# An antibody Fv against pyrimidine/purine nucleoside phosphorylase

The target is pyrimidine/purine nucleoside phosphorylase from Gammaproteobacteria: MPEINQYFDGQVVSIAYQGEHLATTVGVMQSGRYTFNTTQHETMSIIDGEVRVKFAQHTEFTRFSSGSQFQVEADSQFDIEVLRPSAYLCTYS

The starting Fv, numbered sequentially along each chain, is: VH: QVQLQQSGAEVKKPGESLKISCKGSGYTSNDYYIGWVRQMPGKGLEWMGIIFMGDSDSRYSPSFQGQVTISADKSISTAYMQWSSLKASDTAMYYCAREADDPNRTENYYIYLGYGIWGQGTMVTVSS VL: DIQMTQSPSTLSASVGDRVTITCRASQSISKNLAWYQQKPGKAPKLLIYQASTLQSGVPSRFSGSESGTEFTLTISSLQPDDFATYYCQQVYQLPWTFGQGTKLEIK

Folding the sequences together gives this model.
């Protein structure tokens, strides 16, 4: 059974696996607001849905829709707002 | 005390512009969405859109996209709804509302529960 | 968009009656459903959130339940203050659509 991770009392759930080049998770986020902390550099791809992301040291949210991607530095933090359930793929480097 | 205070009733003619207001007090307004809800005479509630007070990001119901403008002035904790050219069919009660507080909220997340705080409403009458 | 269908549109009942109002979502919305009460000339008042959790200050004669995409508001023993119009609202995804309302009238 692949590793299943739950965050925020089950509002965000992901499945982890080793991708061809990088460790990878695929997940779903329910509507809500979440603060994520990173330990590695992450590339997050929005597969289905739309989110707003505020990066560390930024004052504004940026929208990301299906087919878009963003990166977050290692040892950082971002706020993500999910106004409808959204699916993502995240790679760690 | 948490409150939303709306501007007073308006009587207008078709073609006129209008801007109505919703002022929040008793809480940190920049951390919340304000939603707008229309109620036509004798009819039900219609969700029009929301705005995040912190950065003025707004989202509209498809039914109202392009029909009204939702805006905010965060320095005075006030959201606005604005028409450039009113129609008789805009005659309605307009409510603003703030999301209910999530009792399970932590510093790291919360979810949306519905509208826990409502303004008193602004009646807009448009007649030719 | 998610459609919310309430039934009945109008309900006549007497003080002391048990009444049930239903709301059906056009798709799964998990428990992301709120119920509101509105009296003539007044703003709506939140009664129930997360399908079944009573908002603070709401009398215990109100209750909510869900089964699949069907949500039910129940008033166990109707009081004079309960004659009003009731709305459900999904808050699962934008737009946060309301049901069309159920008017509860005195018989």

Every structure and outcome here is a computed prediction, and none has been measured in the lab.

## Around target Arg33, Arg52 and Ser31

The first mutant pairs heavy-chain Phe52Asn with light-chain Tyr92Leu. Predicted affinity is lower, and the starting Fv remains the working design. Phe52 lies against target Arg33 and Phe61, whereas Asn only grazes target Arg52 and Glu81. Heavy-chain Ser58 also loses its backbone hydrogen bond to target Arg63. Leu92 preserves the tyrosine's backbone bond to target Ser31 and its contact with Pro85, so the missing phenyl ring is the likelier cause.

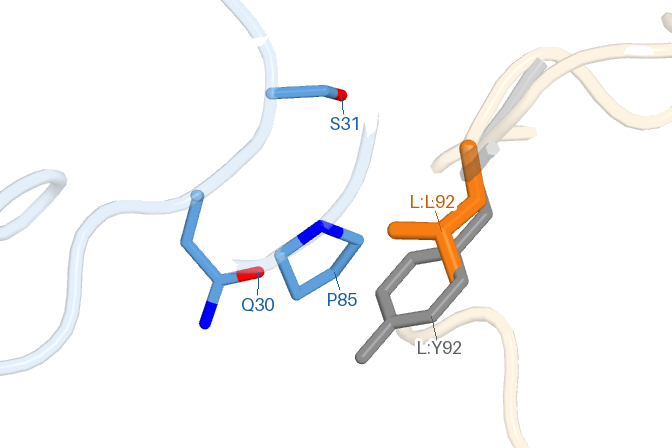
Light-chain Tyr92Leu near target Gln30, Ser31 and Pro85, with the old side chain gray, the new one orange and target residues blue. Only one of the repeated predictions is pictured each time, with dashes for its possible hydrogen bonds; some don't hold up in repeat predictions, and the text doesn't count them.

With heavy-chain Tyr110Ser, predicted affinity increases, and this becomes the working design. Serine gives up the tyrosine's side-chain contacts with target Arg33 but keeps the backbone-to-backbone hydrogen bond. Heavy-chain Tyr112 now reaches that arginine, although the like-charged heavy-chain Arg105 also comes close. Removing the ring may let CDR-H3 settle better around it.

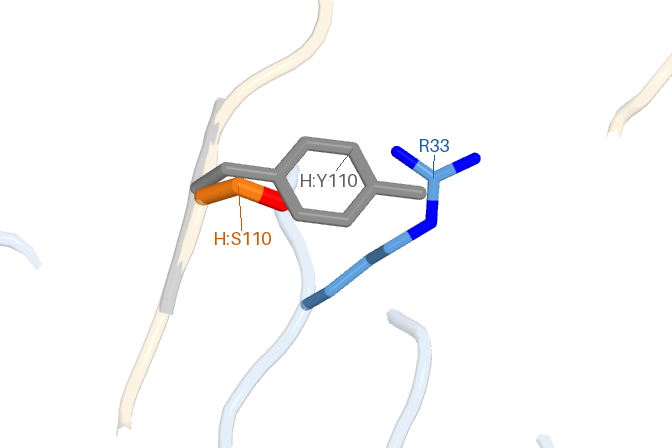
Heavy-chain Tyr110Ser beside target Arg33.

Next come heavy-chain Asp57Tyr and Asn108Ser with light-chain Tyr92Leu. Predicted affinity is far lower, and none is retained. The mutant cannot be placed reliably on the target, so there are no new contacts to interpret. Tyrosine cannot reproduce the salt bridges from Asp57 to target Arg52 and Arg63, but no single replacement can be blamed.

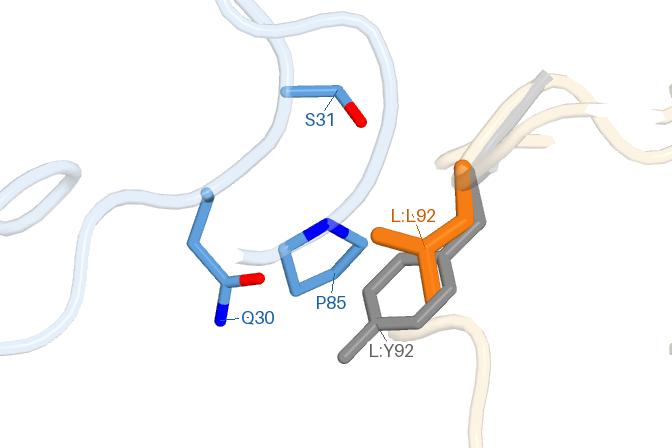
Light-chain Tyr92Leu near target Gln30, Ser31 and Pro85, with the mutant laid onto the earlier design's pose.

Heavy-chain Asp57Tyr and light-chain Tyr92Leu are then combined with light-chain Asn32Arg. Predicted affinity is higher, and all three enter the working design. Asn32 has no steady contact, but the longer arginine hydrogen-bonds to target Gln11 and to the side chain and backbone of Ser31. Nearby, light-chain Ser30 gains a bond to target Gln30, and Leu92 preserves the existing contacts.

Tyr57 trades the aspartate's salt bridges for packing against target Arg52 and Leu83. Heavy-chain Tyr33 lets go of those two residues, and heavy-chain Ser58 loses its bond to target Arg63. The new light-chain bonds plausibly outweigh these losses, though Arg32 is not tested alone.

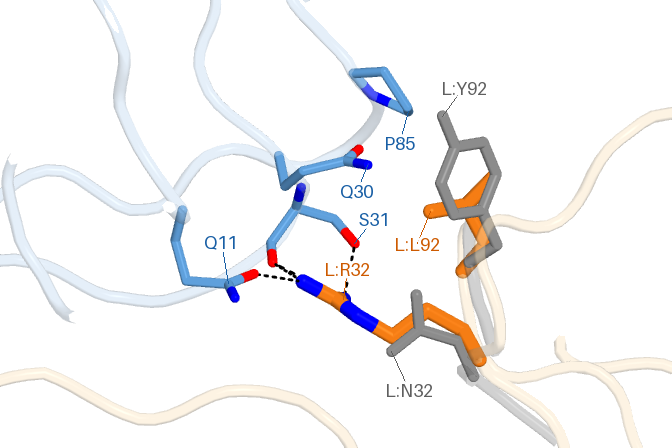
Light-chain Tyr92Leu and Asn32Arg with target Gln11, Gln30, Ser31 and Pro85.

## CDR-H3 along target Phe8 and Thr35

Heavy-chain Glu107Ala and Tyr115Phe together leave predicted affinity about the same, and the working design stands. Glu107 touches target Phe8 and hydrogen-bonds to the backbone of Phe8 and Asp9, but it also sits near the negative charge of Asp9. Alanine merely brushes target Thr35, while heavy-chain Asn108 picks up Phe8, so gains and losses may cancel. Neither residue at heavy-chain 115 makes a steady contact.

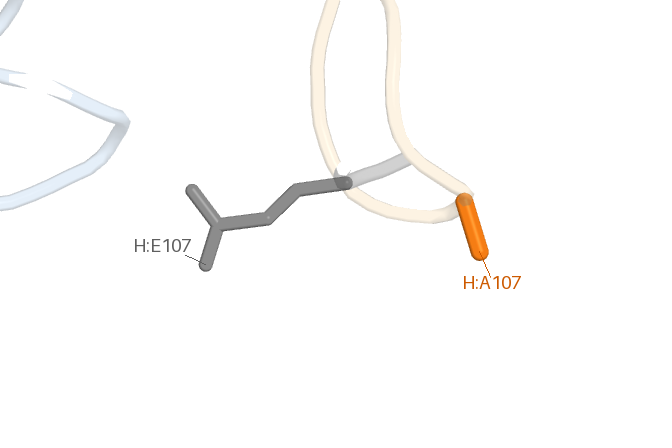
Heavy-chain Glu107Ala, with the old binder laid onto the new pose and no target residue close enough to draw.

For heavy-chain Asn108Ser alone, predicted affinity is essentially unchanged, and Asn stays. Serine leans on target Phe8 instead of Thr35 but keeps the backbone-to-backbone bond with Thr35, which needs no particular side chain. This replacement is therefore tolerated in the present setting, despite its part in the earlier triple mutant.

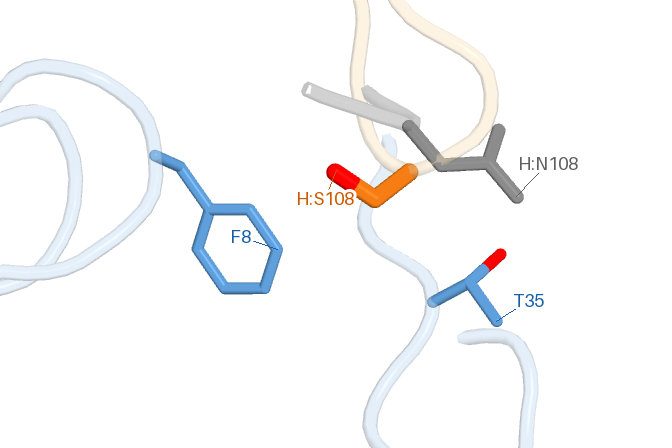
Heavy-chain Asn108Ser with target Phe8 and Thr35.

Heavy-chain Glu107Ala by itself also makes little difference to predicted affinity and is set aside. Alanine has no steady contact, and heavy-chain Asn108 again takes up target Phe8. The glutamate's hydrogen bonds seem to bring little net benefit.

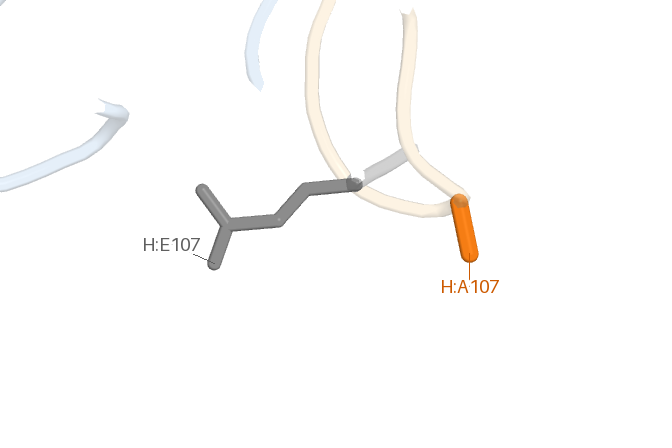
Heavy-chain Glu107Ala, with the old binder superposed on the new pose and no target residue within drawing range.

After heavy-chain Ser110Arg, predicted affinity holds level, so Ser remains. Arginine keeps the backbone bond to target Arg33 and lies along its side chain, replacing a hydrogen bond that serine makes in the current model. The like charges are close, perhaps offset by a new bond from the heavy-chain Asp31 backbone to target Arg33. Since a long side chain fits here, size alone cannot explain serine's advantage over tyrosine.

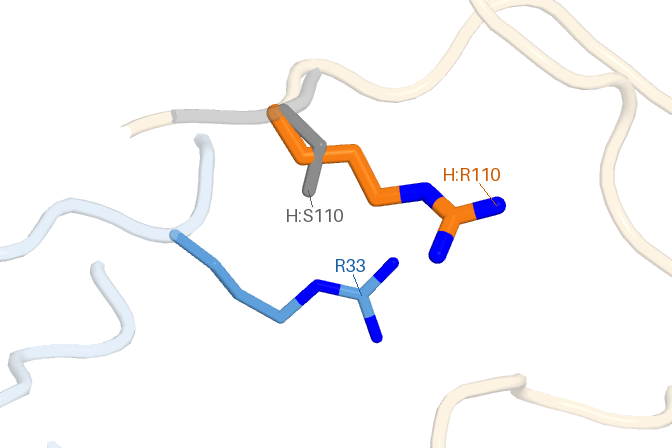
Heavy-chain Ser110Arg beside target Arg33.

## The aromatic contacts and their neighbours

Predicted affinity decreases when heavy-chain Tyr57Asn is combined with Tyr109Met, and both tyrosines stay. Asn57 still meets target Arg52 but no longer reaches Leu83. Met109 holds on to target Phe8 and Tyr34, yet loses the tyrosine's contacts with Asp9 and Gln11, including the hydrogen bond to Asp9. Heavy-chain Tyr33 regains its bond to target Arg52, apparently too little compensation. Either lost ring could be responsible.

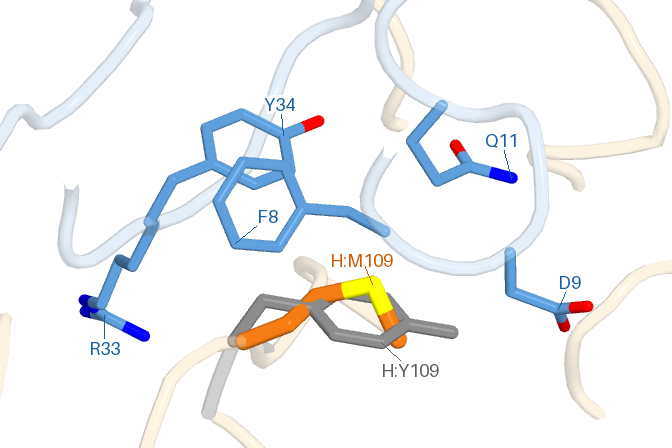
Heavy-chain Tyr109Met among target Phe8, Asp9, Gln11, Arg33 and Tyr34.

The mutant with heavy-chain Asn108His and Ser110Thr has much the same predicted affinity and is not adopted. His108 shifts its packing from target Thr35 to Phe8, while Thr110 exchanges a side-chain hydrogen bond to target Arg33 for packing. Both backbone bonds survive, which again suggests that the main chain does most of the work here.

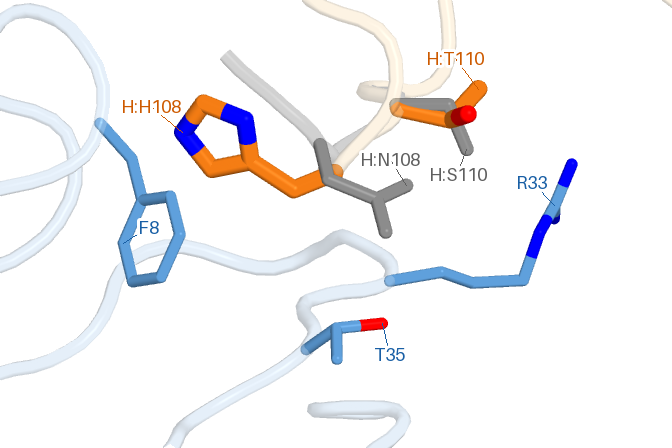
Heavy-chain Asn108His and Ser110Thr with target Phe8, Arg33 and Thr35.

Heavy-chain Tyr109Phe brings no clear change in predicted affinity, and Tyr is kept. The phenyl ring covers the same target residues, Phe8, Asp9, Gln11 and Tyr34, without the hydrogen bond to Asp9. Elsewhere, heavy-chain Tyr57 gains a bond to target Glu50. At heavy-chain 109, the ring appears more important than the hydroxyl.

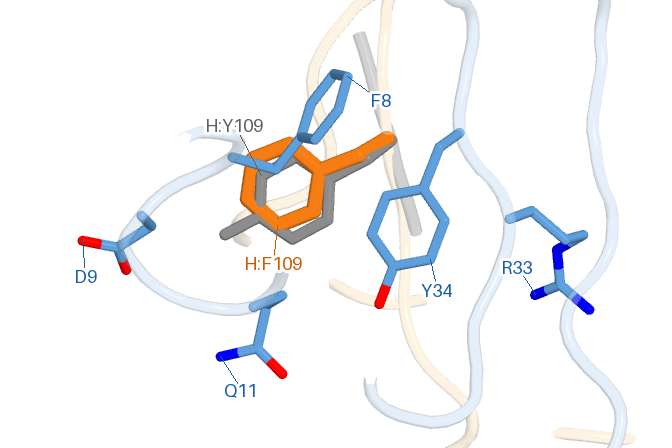
Heavy-chain Tyr109Phe among target Phe8, Asp9, Gln11, Arg33 and Tyr34.

Combining heavy-chain Ser110Gly and Ile111Leu with light-chain Arg32Gly gives a lower predicted affinity, so the working design is unchanged. Gly110 retains the backbone bond to target Arg33, and Leu111 meets target Gln11 as isoleucine does. Gly32, however, loses the bonds to target Gln11 and Ser31, and light-chain Ser30 releases target Gln30. Heavy-chain Tyr33 and Phe52 regain target Arg52 and Phe61, respectively. The broken light-chain network is the likeliest cause, though a more flexible CDR-H3 could contribute.

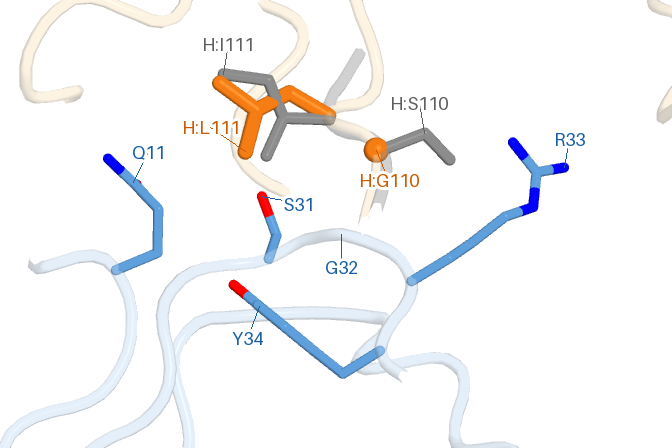
Heavy-chain Ile111Leu and Ser110Gly near target Gln11, Ser31, Gly32, Arg33 and Tyr34.

## The charged rim and target Pro85

With heavy-chain Gly54Asp and Tyr115Phe, predicted affinity increases, and both join the working design. Glycine makes no steady contact, while Asp54 just reaches target Lys54. Phe115 remains without a steady partner, and heavy-chain Asn108 gains contact with target Phe8. Attraction between aspartate and lysine is a reasonable guess, but the contact is faint and the aspartate is not tested alone.

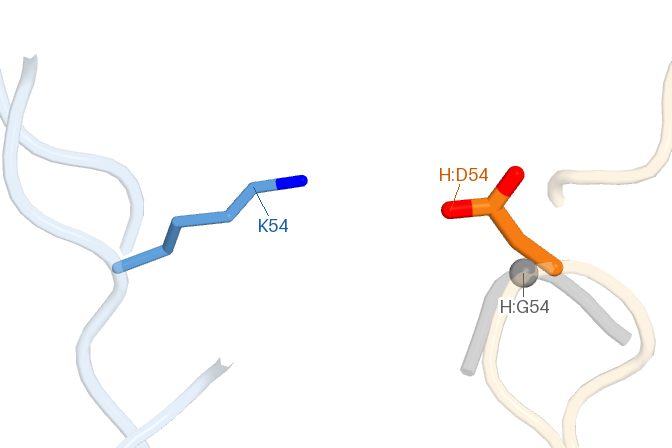
Heavy-chain Gly54Asp near target Lys54.

Shortening a side chain with heavy-chain Glu107Asp leaves predicted affinity about where it is, and Glu stays. In the current model the glutamate only skims target Thr35, and aspartate makes no steady contact, so there is little to lose.

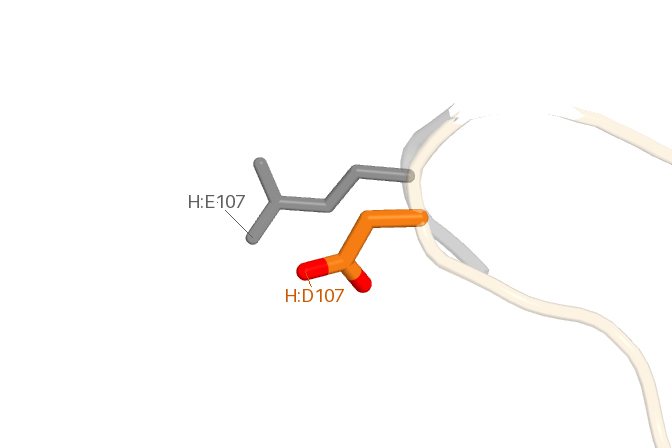
Heavy-chain Glu107Asp, with no target residue near enough to show.

For heavy-chain Arg105Asn with light-chain Leu92Phe, predicted affinity is lower, and neither is carried forward. Asn105 removes a positive charge near target Arg33 and lightly touches target Asp9. Phe92 keeps the contacts with target Ser31 and Pro85. Around them, light-chain Ser30 loses target Gln30, light-chain Gln93 loses target Arg84, and heavy-chain Asn108 moves from target Phe8 to Thr35. The bulkier ring may disturb the light-chain edge, but the cause is uncertain, especially as heavy-chain Asp54 gains a salt bridge to target Lys54.

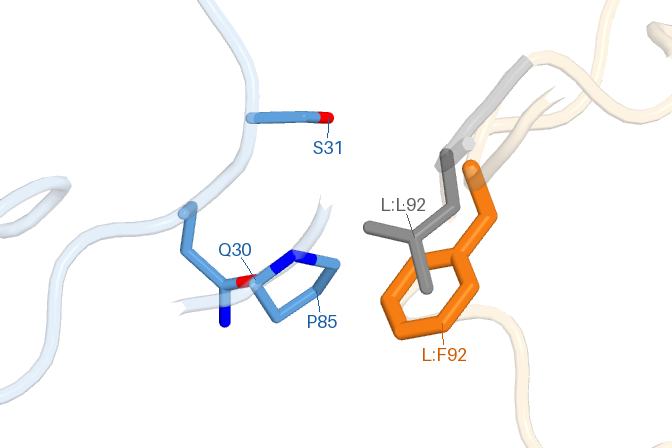
Light-chain Leu92Phe with target Gln30, Ser31 and Pro85.

Heavy-chain Asp31Ser has no appreciable effect on predicted affinity, and Asp is retained. The salt bridge to target Arg33 dwindles to a glancing contact, while heavy-chain Asp54 forms one with target Lys54. One ion pair may be substituting for the other.

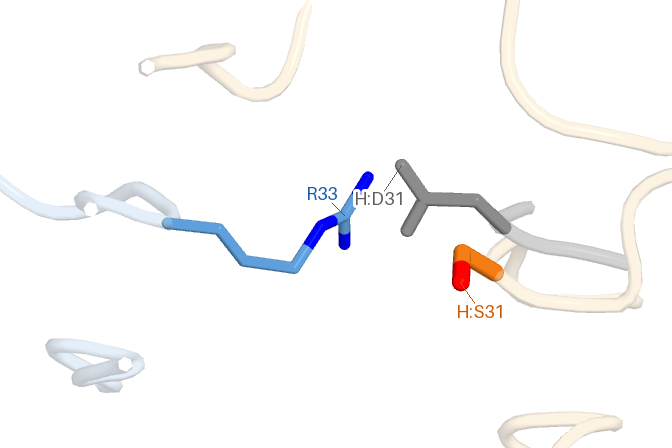
Heavy-chain Asp31Ser near target Arg33.

## The whole interface

The best design carries heavy-chain Gly54Asp, Asp57Tyr, Tyr110Ser and Tyr115Phe, with light-chain Asn32Arg and Tyr92Leu. Its modelled interface is confident, and its predicted affinity is far higher than that of the starting Fv.

Its sequence is: VH: QVQLQQSGAEVKKPGESLKISCKGSGYTSNDYYIGWVRQMPGKGLEWMGIIFMDDSYSRYSPSFQGQVTISADKSISTAYMQWSSLKASDTAMYYCAREADDPNRTENYSIYLGFGIWGQGTMVTVSS VL: DIQMTQSPSTLSASVGDRVTITCRASQSISKRLAWYQQKPGKAPKLLIYQASTLQSGVPSRFSGSESGTEFTLTISSLQPDDFATYYCQQVLQLPWTFGQGTKLEIK

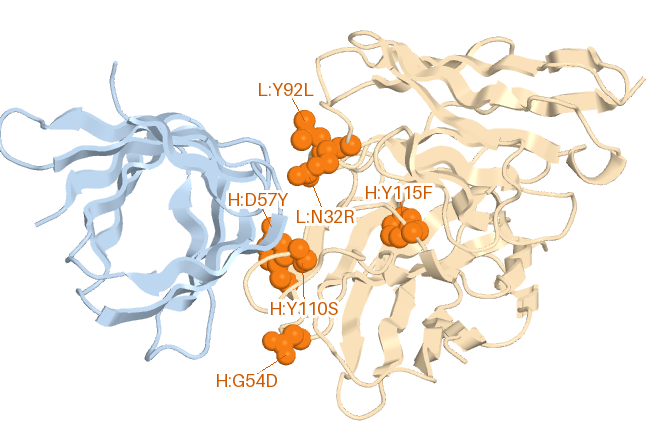
The final complex, with the target pale blue, the binder pale orange and side chains that differ from the start as orange spheres.

The predictions favor a CDR-H3 whose backbone pairs with target Thr35 and Arg33 through heavy-chain 108 and 110. Asn, Ser and His all serve at 108, and Ser, Thr and Arg at 110, where Tyr does less well. An aromatic ring at heavy-chain 109 suits the patch around target Phe8 and Tyr34, while heavy-chain 107 is permissive.

Around these anchors, the favored design sets heavy-chain Phe52 against target Arg33, and heavy-chain Tyr57 against target Arg52 and Leu83. Heavy-chain Tyr33 and Tyr112 hydrogen-bond to target Glu81, though neither is varied. Acidic heavy-chain residues answer the target's positive charges: Asp31 and Glu99 at Arg33, Asp55 at Arg52, and perhaps Asp54 at Lys54. Heavy-chain Arg59 pairs with target Glu50. On the light chain, the predictions favor a long hydrogen-bond donor at 32, reaching target Gln11 and Ser31, with leucine at 92 beside target Pro85.

The changes to avoid are stripping the rings from heavy-chain 52, 57 or 109, removing light-chain Arg32, and pairing heavy-chain Asn105 with light-chain Phe92. Each warning comes from combined replacements, so it is tentative for any single position.